# Side-chain recognition between a nanobody and a Photorhabdus carrier domain-containing protein

Target, a carrier domain-containing protein from Photorhabdus, or possibly one domain of it: MKDNGYKSYKYNLGIKGQYMELEQKVLSIVNKIARKNVELGDELLKKNLIDSITTVDLILELQEEFDCYIPATDAESILETPKSIINYLNNLK

Starting nanobody: DVQLVESGGGLVQAGGSLRLSCAASGFTEPFLLSYWGRQAPGKGREWVSGIRGDSGYAAYASSVKGRFTISRDNAKNTLYLQMNNLKPEDTALYYCAKITFDPNSPSPVKFLEYWGQGTQVTVSS

A model of the two together, with the target as the first chain:
């Protein structure tokens, strides 16, 4: 259990259960959009795992799954890696 | 000039319906994403619904799913939000927004985002 400390604004589970469920959901969405399994540290745009069009799909799926707002002007930083997505979602209390 | 102009807001009783429109003009690029947001007095901005520019996937916030429908008429460059079974908590200033592709942007995502001024929706109990 190496990715500790994240909280899910949508899920009120125990700390360990929160970040396991959040991480699994984020990776599932990213893997679907990228059409391959990615690592938490993979730079999604820089490694061409997503492009401008699939970035829109990713924003929509994340917003619907987590009831959140992802400003398009901040998408580069928020969507940099699956880990940065998780951090953003955890900071939305 | 690029413009997004919302209309169709007003005062309506709970349980009622409204249809919002967002007319777009002055855009030379197709939209990647079109969406509605809202802001109630004293609260932060909330995402409501979005639709892909290629007539694809529509997504909804959980608070409006099943009651609101986003759609568009590309021939008229107009985005719509049909709002049914309105509740007092839907009271807000509703904004449309659109994202276009800007190939000249230094950002890897190459987005430009545009906003309208909003249209007020007030739902009385």
């Amino acid at each position: 259990m190496k990715d500790n400390g994240y909280k899910s604004y949508k899920y009120n589970l125990g700390i360990k259960g929160q970040y396991m469920e959040l991480e699994q959901k984020v990776l599932s969405i990213v893997n679907k959009i990228a059409r391959k399994n990615v690592e938490l540290g993979d730079e999604l745009l820089k490694k061409n795992l997503i492009d401008s069009i699939t970035t829109v799909d990713l924003i929509l799926e994340l917003q619907e799954e987590f009831d959140c707002y992802i400003p398009a002007t901040d998408a580069e930083s928020i969507l940099e890696t699956p880990k940065s997505i998780i951090n953003y979602l955890n900071n939305l209390k | 000039d690029v413009q997004l102009v919302e209309s169709g807001g007003g005062l309506v009783q709970a349980g009622g319906s409204l249809r919002l429109s967002c007319a777009a003009s002055g855009f030379t690029e197709p939209f990647l994403l079109s969406y509605w947001g809202r802001q109630a007095p004293g609260k932060g901005r909330e995402w409501v619904s979005g639709i892909r520019g290629d007539s694809g996937y529509a997504a909804y916030a959980s608070s409006v799913k099943g009651r609101f429908t986003i759609s568009r008429d590309n021939a008229k460059n107009t985005l719509y939000l049909q709002m049914n079974n309105l509740k007092p908590e839907d009271t807000a200033l509703y904004y449309c927004a659109k994202i276009t592709f800007d190939p000249n942007s230094p950002s890897p995502v190459k987005f430009l985002e545009y906003w309208g001024q909003g249209t007020q929706v007030t739902v009385s109990s």

Residues are numbered sequentially along each chain, without an antibody numbering scheme. The site was largely helical, with the target's nonpolar Val56 and Leu60 lying among the acidic Asp57, Glu61 and Glu64, and a loop presenting Asp67, Tyr69 and Ala72. The nanobody met this surface with all three CDR loops and part of its framework. All structures and outcomes were computed, so statements about binding reflect predicted interface quality, untested by experiment.

## 1. Arg52Gly/Ala59Leu

Arg52Gly/Ala59Leu seemed to hurt predicted binding, and the starting design remained the current lead. In CDR2, Arg52 had formed a salt bridge with target Asp57 and rested against target Leu60, whereas glycine only grazed Leu60. The binder's new Leu59 reached that leucine, but hydrogen bonds to target Glu64 and Ser52 disappeared elsewhere.

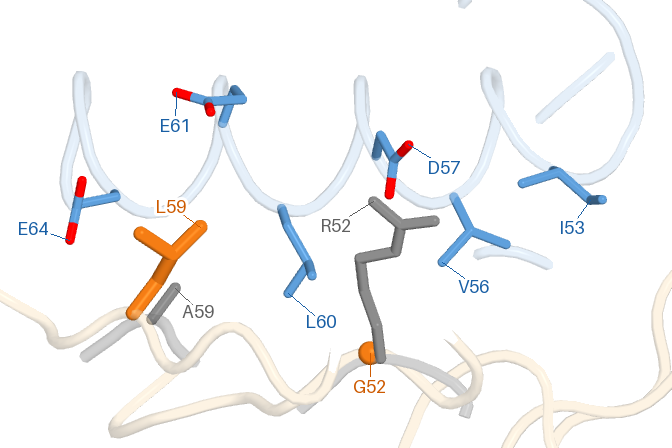
Ala59Leu and Arg52Gly, with old side chains gray, new ones orange, and target residues including Asp57, Leu60 and Glu64 blue. These views use one predicted model apiece and draw its polar contacts as dashes; the text counts only contacts that most of the models share.

## 2. Ala59Met/Ser107Arg

In the case of Ala59Met/Ser107Arg, predicted binding suffered badly. Methionine spread across target Leu60, Glu61 and Glu64, where alanine had met only Glu64. In CDR3, Arg107 gave up serine's hydrogen bond to target Glu76 and found no stable partner, despite its complementary charge. Binder Tyr57 again lost its hydrogen bond to target Glu64, suggesting that bulk at position 59 disturbed its neighbors.

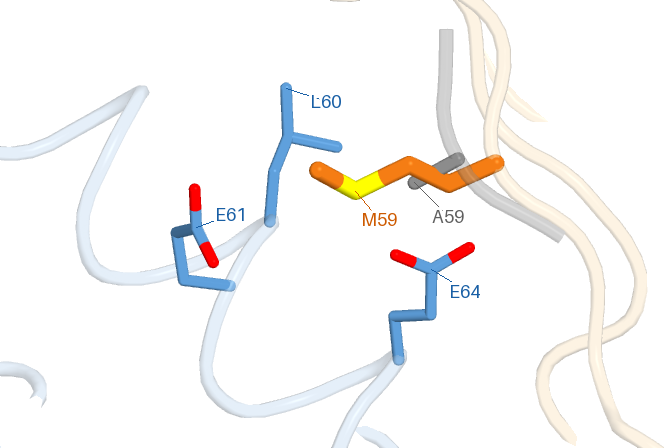
Ala59Met beside target Leu60, Glu61 and Glu64.

## 3. Gly50Ile/Arg52Tyr

With Gly50Ile/Arg52Tyr in place, the binder was predicted to fall far short of the current lead. Gly50 had lain at the edge of target Leu60, and Arg52 had paired with target Asp57. Two bulky replacements may have crowded CDR2, but the variant could not be placed reliably enough to assign contacts.

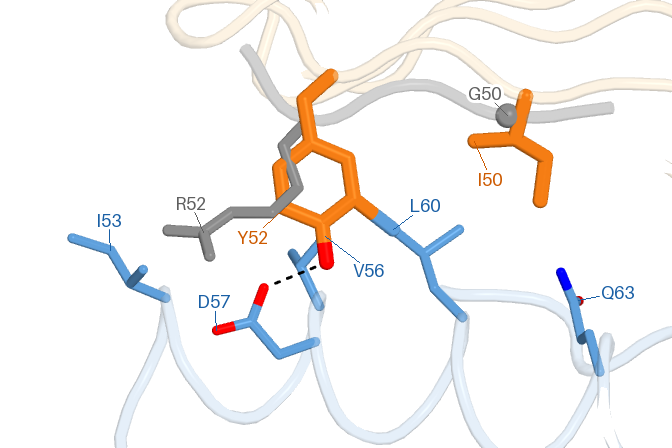
Arg52Tyr and Gly50Ile with target Asp57, Leu60 and Gln63.

## 4. Leu33Tyr/Tyr57Pro

Leu33Tyr/Tyr57Pro seemed neutral for predicted binding and was not retained. In CDR1, Tyr33 preserved leucine's packing against target Val56 and Leu60 and added a hydrogen bond to target Gln63. In CDR2, proline could not replace tyrosine's hydrogen bond to target Glu64. Gain and loss may have canceled.

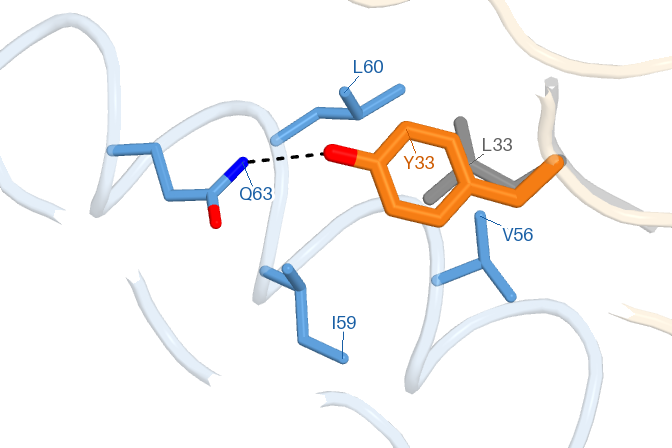
Leu33Tyr beside target Val56, Leu60 and Gln63.

## 5. Val109Met/Glu113Tyr

For Val109Met/Glu113Tyr, both in CDR3, modeled binding deteriorated sharply. Met109 kept valine's contact with target Leu45 and extended to Ile50, Thr55, Glu76 and Leu79, while Tyr113 hydrogen-bonded to target Tyr69. However, target Ser52 lost both its hydrogen bond to the binder's backbone and its contact with binder Phe111. The contacts alone did not explain so large a decline.

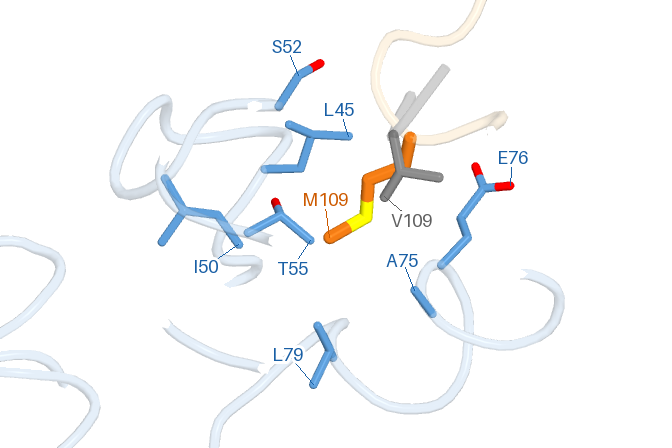
Val109Met among target Leu45, Ile50, Ser52, Thr55, Glu76 and Leu79.

## 6. Phe31Ile/Tyr57Arg

Carrying Phe31Ile/Tyr57Arg, the binder was predicted to outbind the current lead, and replaced it. Tyr57 had offered a hydrogen bond to target Glu64, whereas arginine formed salt bridges with both Glu61 and Glu64. Position 31 in CDR1 made no lasting contact in either form. Charge complementarity with the acidic helix was the likelier cause, although the substitutions were not tested separately.

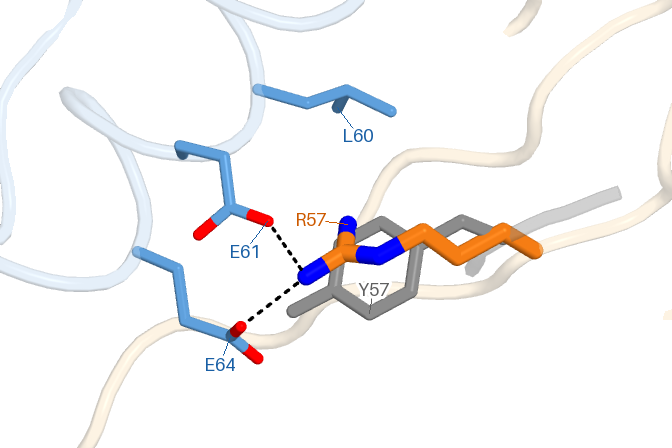
Tyr57Arg beside target Leu60, Glu61 and Glu64.

## 7. Arg52Lys/Phe101Trp

Arg52Lys/Phe101Trp appeared to make little difference to predicted binding, and the current lead stood. Lysine reproduced arginine's salt bridge to target Asp57 and its packing against target Leu60, as might be expected of another long cation. In CDR3, tryptophan only skimmed target Ser52, against which the smaller phenylalanine had rested.

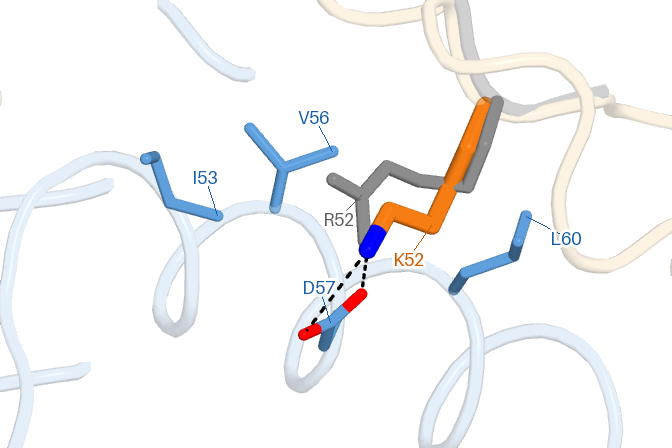
Arg52Lys beside target Asp57 and Leu60.

## 8. Leu33Trp/Arg57Lys

As for Leu33Trp/Arg57Lys, predicted binding suffered greatly. Lys57 kept the positive charge but neither salt bridge to target Glu61 and Glu64, perhaps because an ammonium group spans two carboxylates less readily than a guanidinium. Trp33 held target Leu60 but left Val56 for Ile59 and Gln63, and binder Tyr60 lost its backbone hydrogen bond to target Glu64. Either substitution could have been responsible.

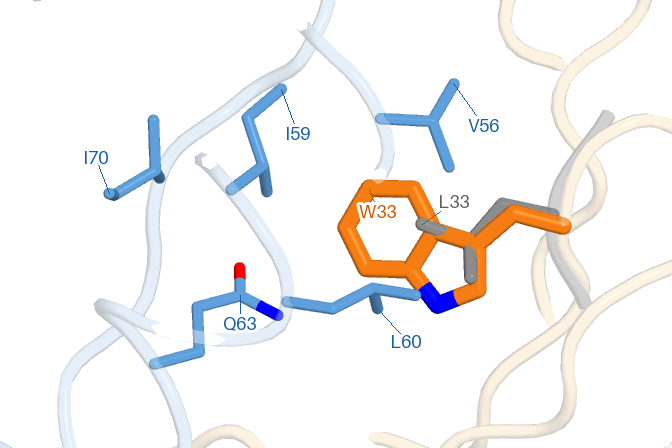
Leu33Trp among target Val56, Ile59, Leu60 and Gln63.

## 9. Ile99Val/Phe101Leu

With Ile99Val/Phe101Leu, the binder surpassed the current lead in predicted binding, and both substitutions were carried forward. The smaller CDR3 side chains kept their partners, Val99 against target Ala72 and Leu101 against target Ser52. Elsewhere, target Leu60 exchanged contact with binder Arg52 for contact with Ala59. A trimmer loop may have settled more easily, but the contacts offered no clear explanation.

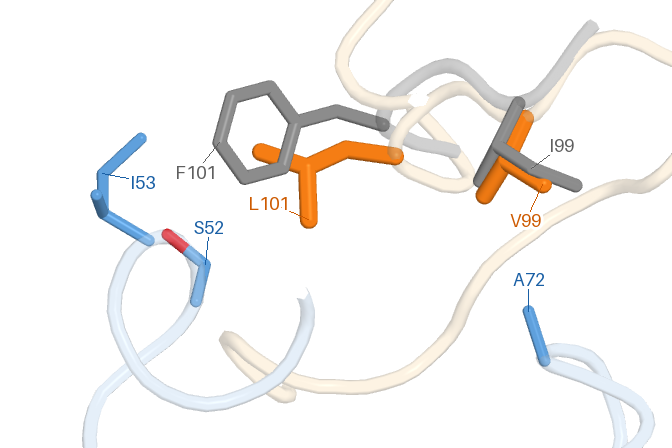
Phe101Leu and Ile99Val with target Ser52, Ile53 and Ala72.

## 10. Gly50Glu/Leu112Phe

Gly50Glu/Leu112Phe seemed to hurt predicted binding severely. Unlike glycine, Glu50 pressed against target Leu60 and hydrogen-bonded to Gln63, but the bond from binder Tyr60 to target Glu64 was lost. Position 112 in CDR3 stayed at the fringe of target Thr73. Added bulk and negative charge beside an acidic helix plausibly outweighed the new contacts.

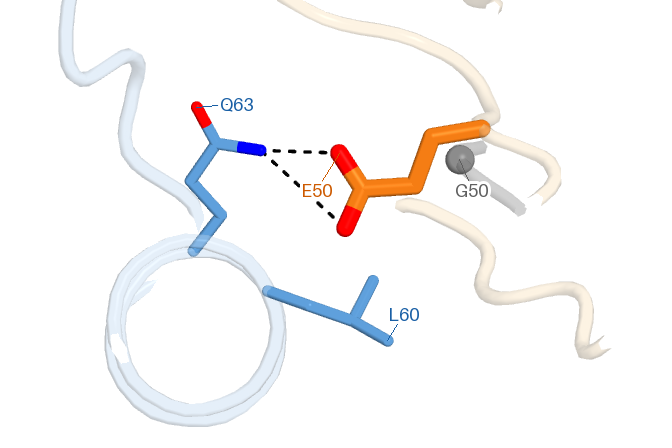
Gly50Glu beside target Leu60 and Gln63.

## 11. Tyr35Val/Gly50Ala

In the case of Tyr35Val/Gly50Ala, computed binding weakened. Tyr35 in CDR1 had both packed against and hydrogen-bonded to target Tyr69, and the short, nonpolar valine did neither. Ala50, like glycine, scarcely met target Leu60. The lost tyrosine pairing was the more evident cost, though a penalty from alanine could not be excluded.

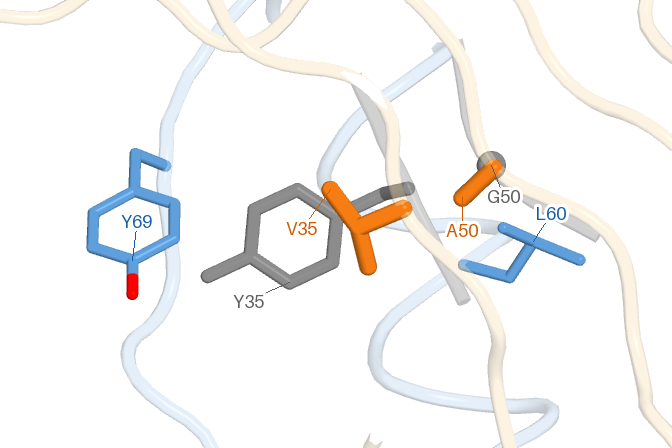
Tyr35Val and Gly50Ala with target Leu60 and Tyr69.

## 12. Pro103Ser/Phe111Leu

With Pro103Ser/Phe111Leu in CDR3, the binder was predicted to roughly match the current lead, which was kept. Phe111 had covered target Ser52, Thr55, Val56, Ala72 and Ala75, while leucine reached only Ala72. Position 103 remained without a stable partner. A new hydrogen bond from binder Lys110 to the backbone of target Thr73 may have offset the lost packing.

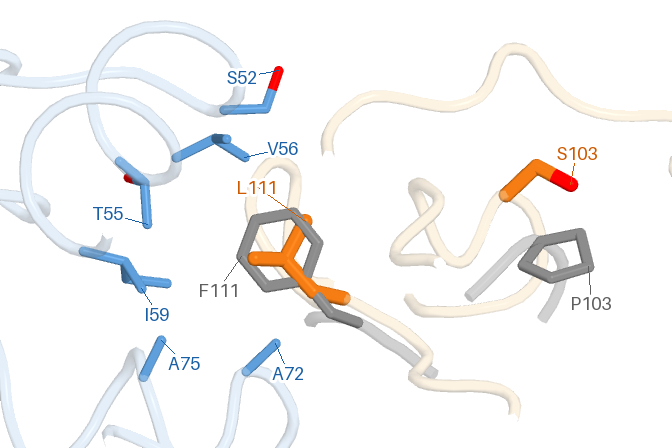
Phe111Leu and Pro103Ser with target Ser52, Thr55, Val56, Ala72 and Ala75.

## 13. Asp54Tyr/Leu112Ile

Asp54Tyr/Leu112Ile looked neutral for predicted binding and was set aside. Before and after, position 54 in CDR2 merely brushed target Ile53, as position 112 did target Thr73. Both were probably too peripheral for these replacements to matter.

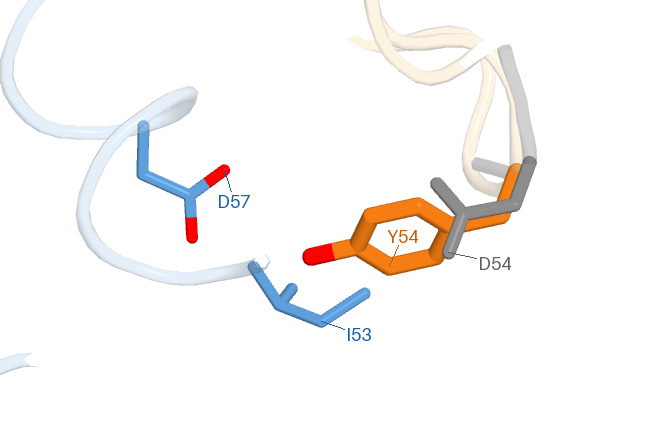
Asp54Tyr near target Ile53 and Asp57.

## 14. Arg52Leu/Asn104Asp

For Arg52Leu/Asn104Asp, predicted binding improved, and the variant became the current lead. Leu52 surrendered the salt bridge to target Asp57 but lay against Val56, Asp57 and Leu60, a partly nonpolar surface suited to leucine. Binder Arg57 took over that salt bridge, releasing target Glu64, and also hydrogen-bonded to the backbone of target Asp57. Framework Trp47 gained contact with target Leu60. This division of labor probably explained the gain, although Asp104 in CDR3, which made no stable contact, was not tested alone.

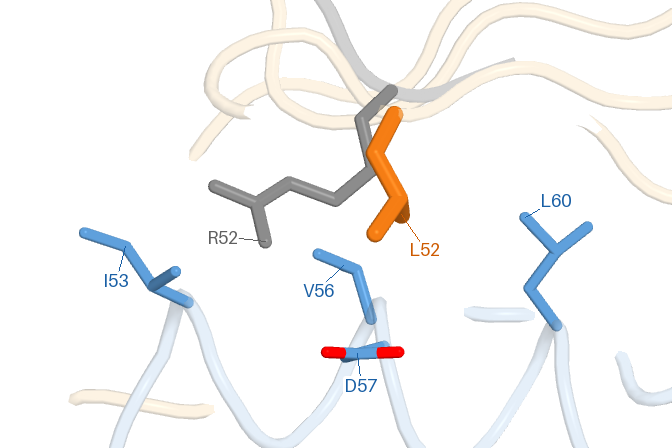
Arg52Leu beside target Val56, Asp57 and Leu60.

## 15. Leu32Arg/Val109Pro

Bearing Leu32Arg/Val109Pro, the binder was expected to bind about as well as the current lead, and did not displace it. Arg32 in CDR1 maintained leucine's contact with target Val56, presumably through its aliphatic stem. Pro109 held target Leu45 but traded Thr55 and Glu76 for Ser52. Binder Arg57 switched back from target Asp57 to Glu64.

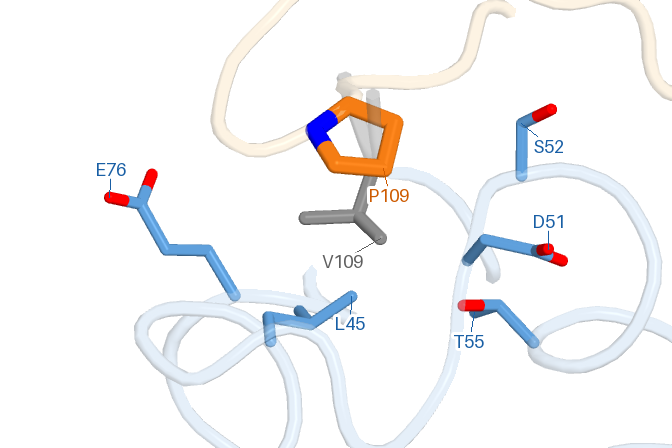
Val109Pro among target Leu45, Ser52, Thr55 and Glu76.

## 16. Val109Tyr/Lys110Asn

Val109Tyr/Lys110Asn seemed to leave predicted binding much as it was, and was not adopted. Tyr109 also held target Leu45, exchanging Thr55 and Glu76 for contact with Asp51 and a hydrogen bond to the backbone of Ile50, apparently an even trade. Binder position 110 remained marginal to target Glu76.

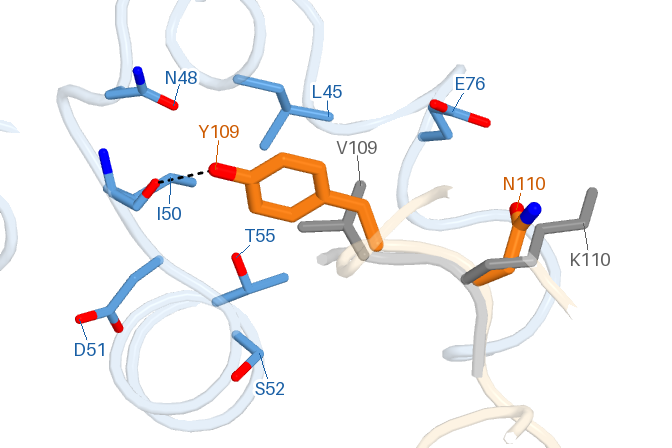
Val109Tyr and Lys110Asn with target Leu45, Ile50, Asp51 and Glu76.

## The preferred design and the demands of the site

Variant 14 ranked highest, with a confidently modeled interface and predicted binding far better than at the start. It combined Phe31Ile/Arg52Leu/Tyr57Arg/Ile99Val/Phe101Leu/Asn104Asp.

Final nanobody: DVQLVESGGGLVQAGGSLRLSCAASGFTEPILLSYWGRQAPGKGREWVSGILGDSGRAAYASSVKGRFTISRDNAKNTLYLQMNNLKPEDTALYYCAKVTLDPDSPSPVKFLEYWGQGTQVTVSS

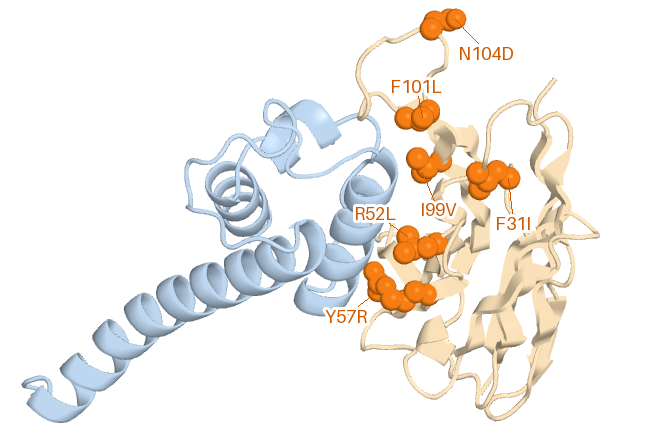
The final complex, with the target pale blue, the binder pale orange and the substituted side chains as orange spheres.

Because substitutions came in pairs, preferences at single positions remained inferences. The predictions favored a binder that covered target Val56 and Leu60 with nonpolar side chains, notably leucines at 33 and 52, and met the neighboring acids with arginine at 57. Every lead kept binder Tyr35 against target Tyr69, together with framework contacts from Trp47, Tyr60 and Lys65 to target Glu64 and from Ser62 to target Asp67.

In CDR3, the predictions favored modest aliphatic residues at 99 and 101, facing target Ala72 and Ser52. Binder Phe111 packed broadly, though leucine was tolerated, and position 109 accepted valine, proline or tyrosine against target Leu45.

The predictions disfavored variants that enlarged binder Gly50 or Ala59, removed Tyr35, or carried Leu33Trp/Arg57Lys or Val109Met/Glu113Tyr. Several of these gained contacts and still fared worse. The favored arrangement kept positions 50 and 59 small, with leucine on the target's nonpolar patch and arginine among its carboxylates.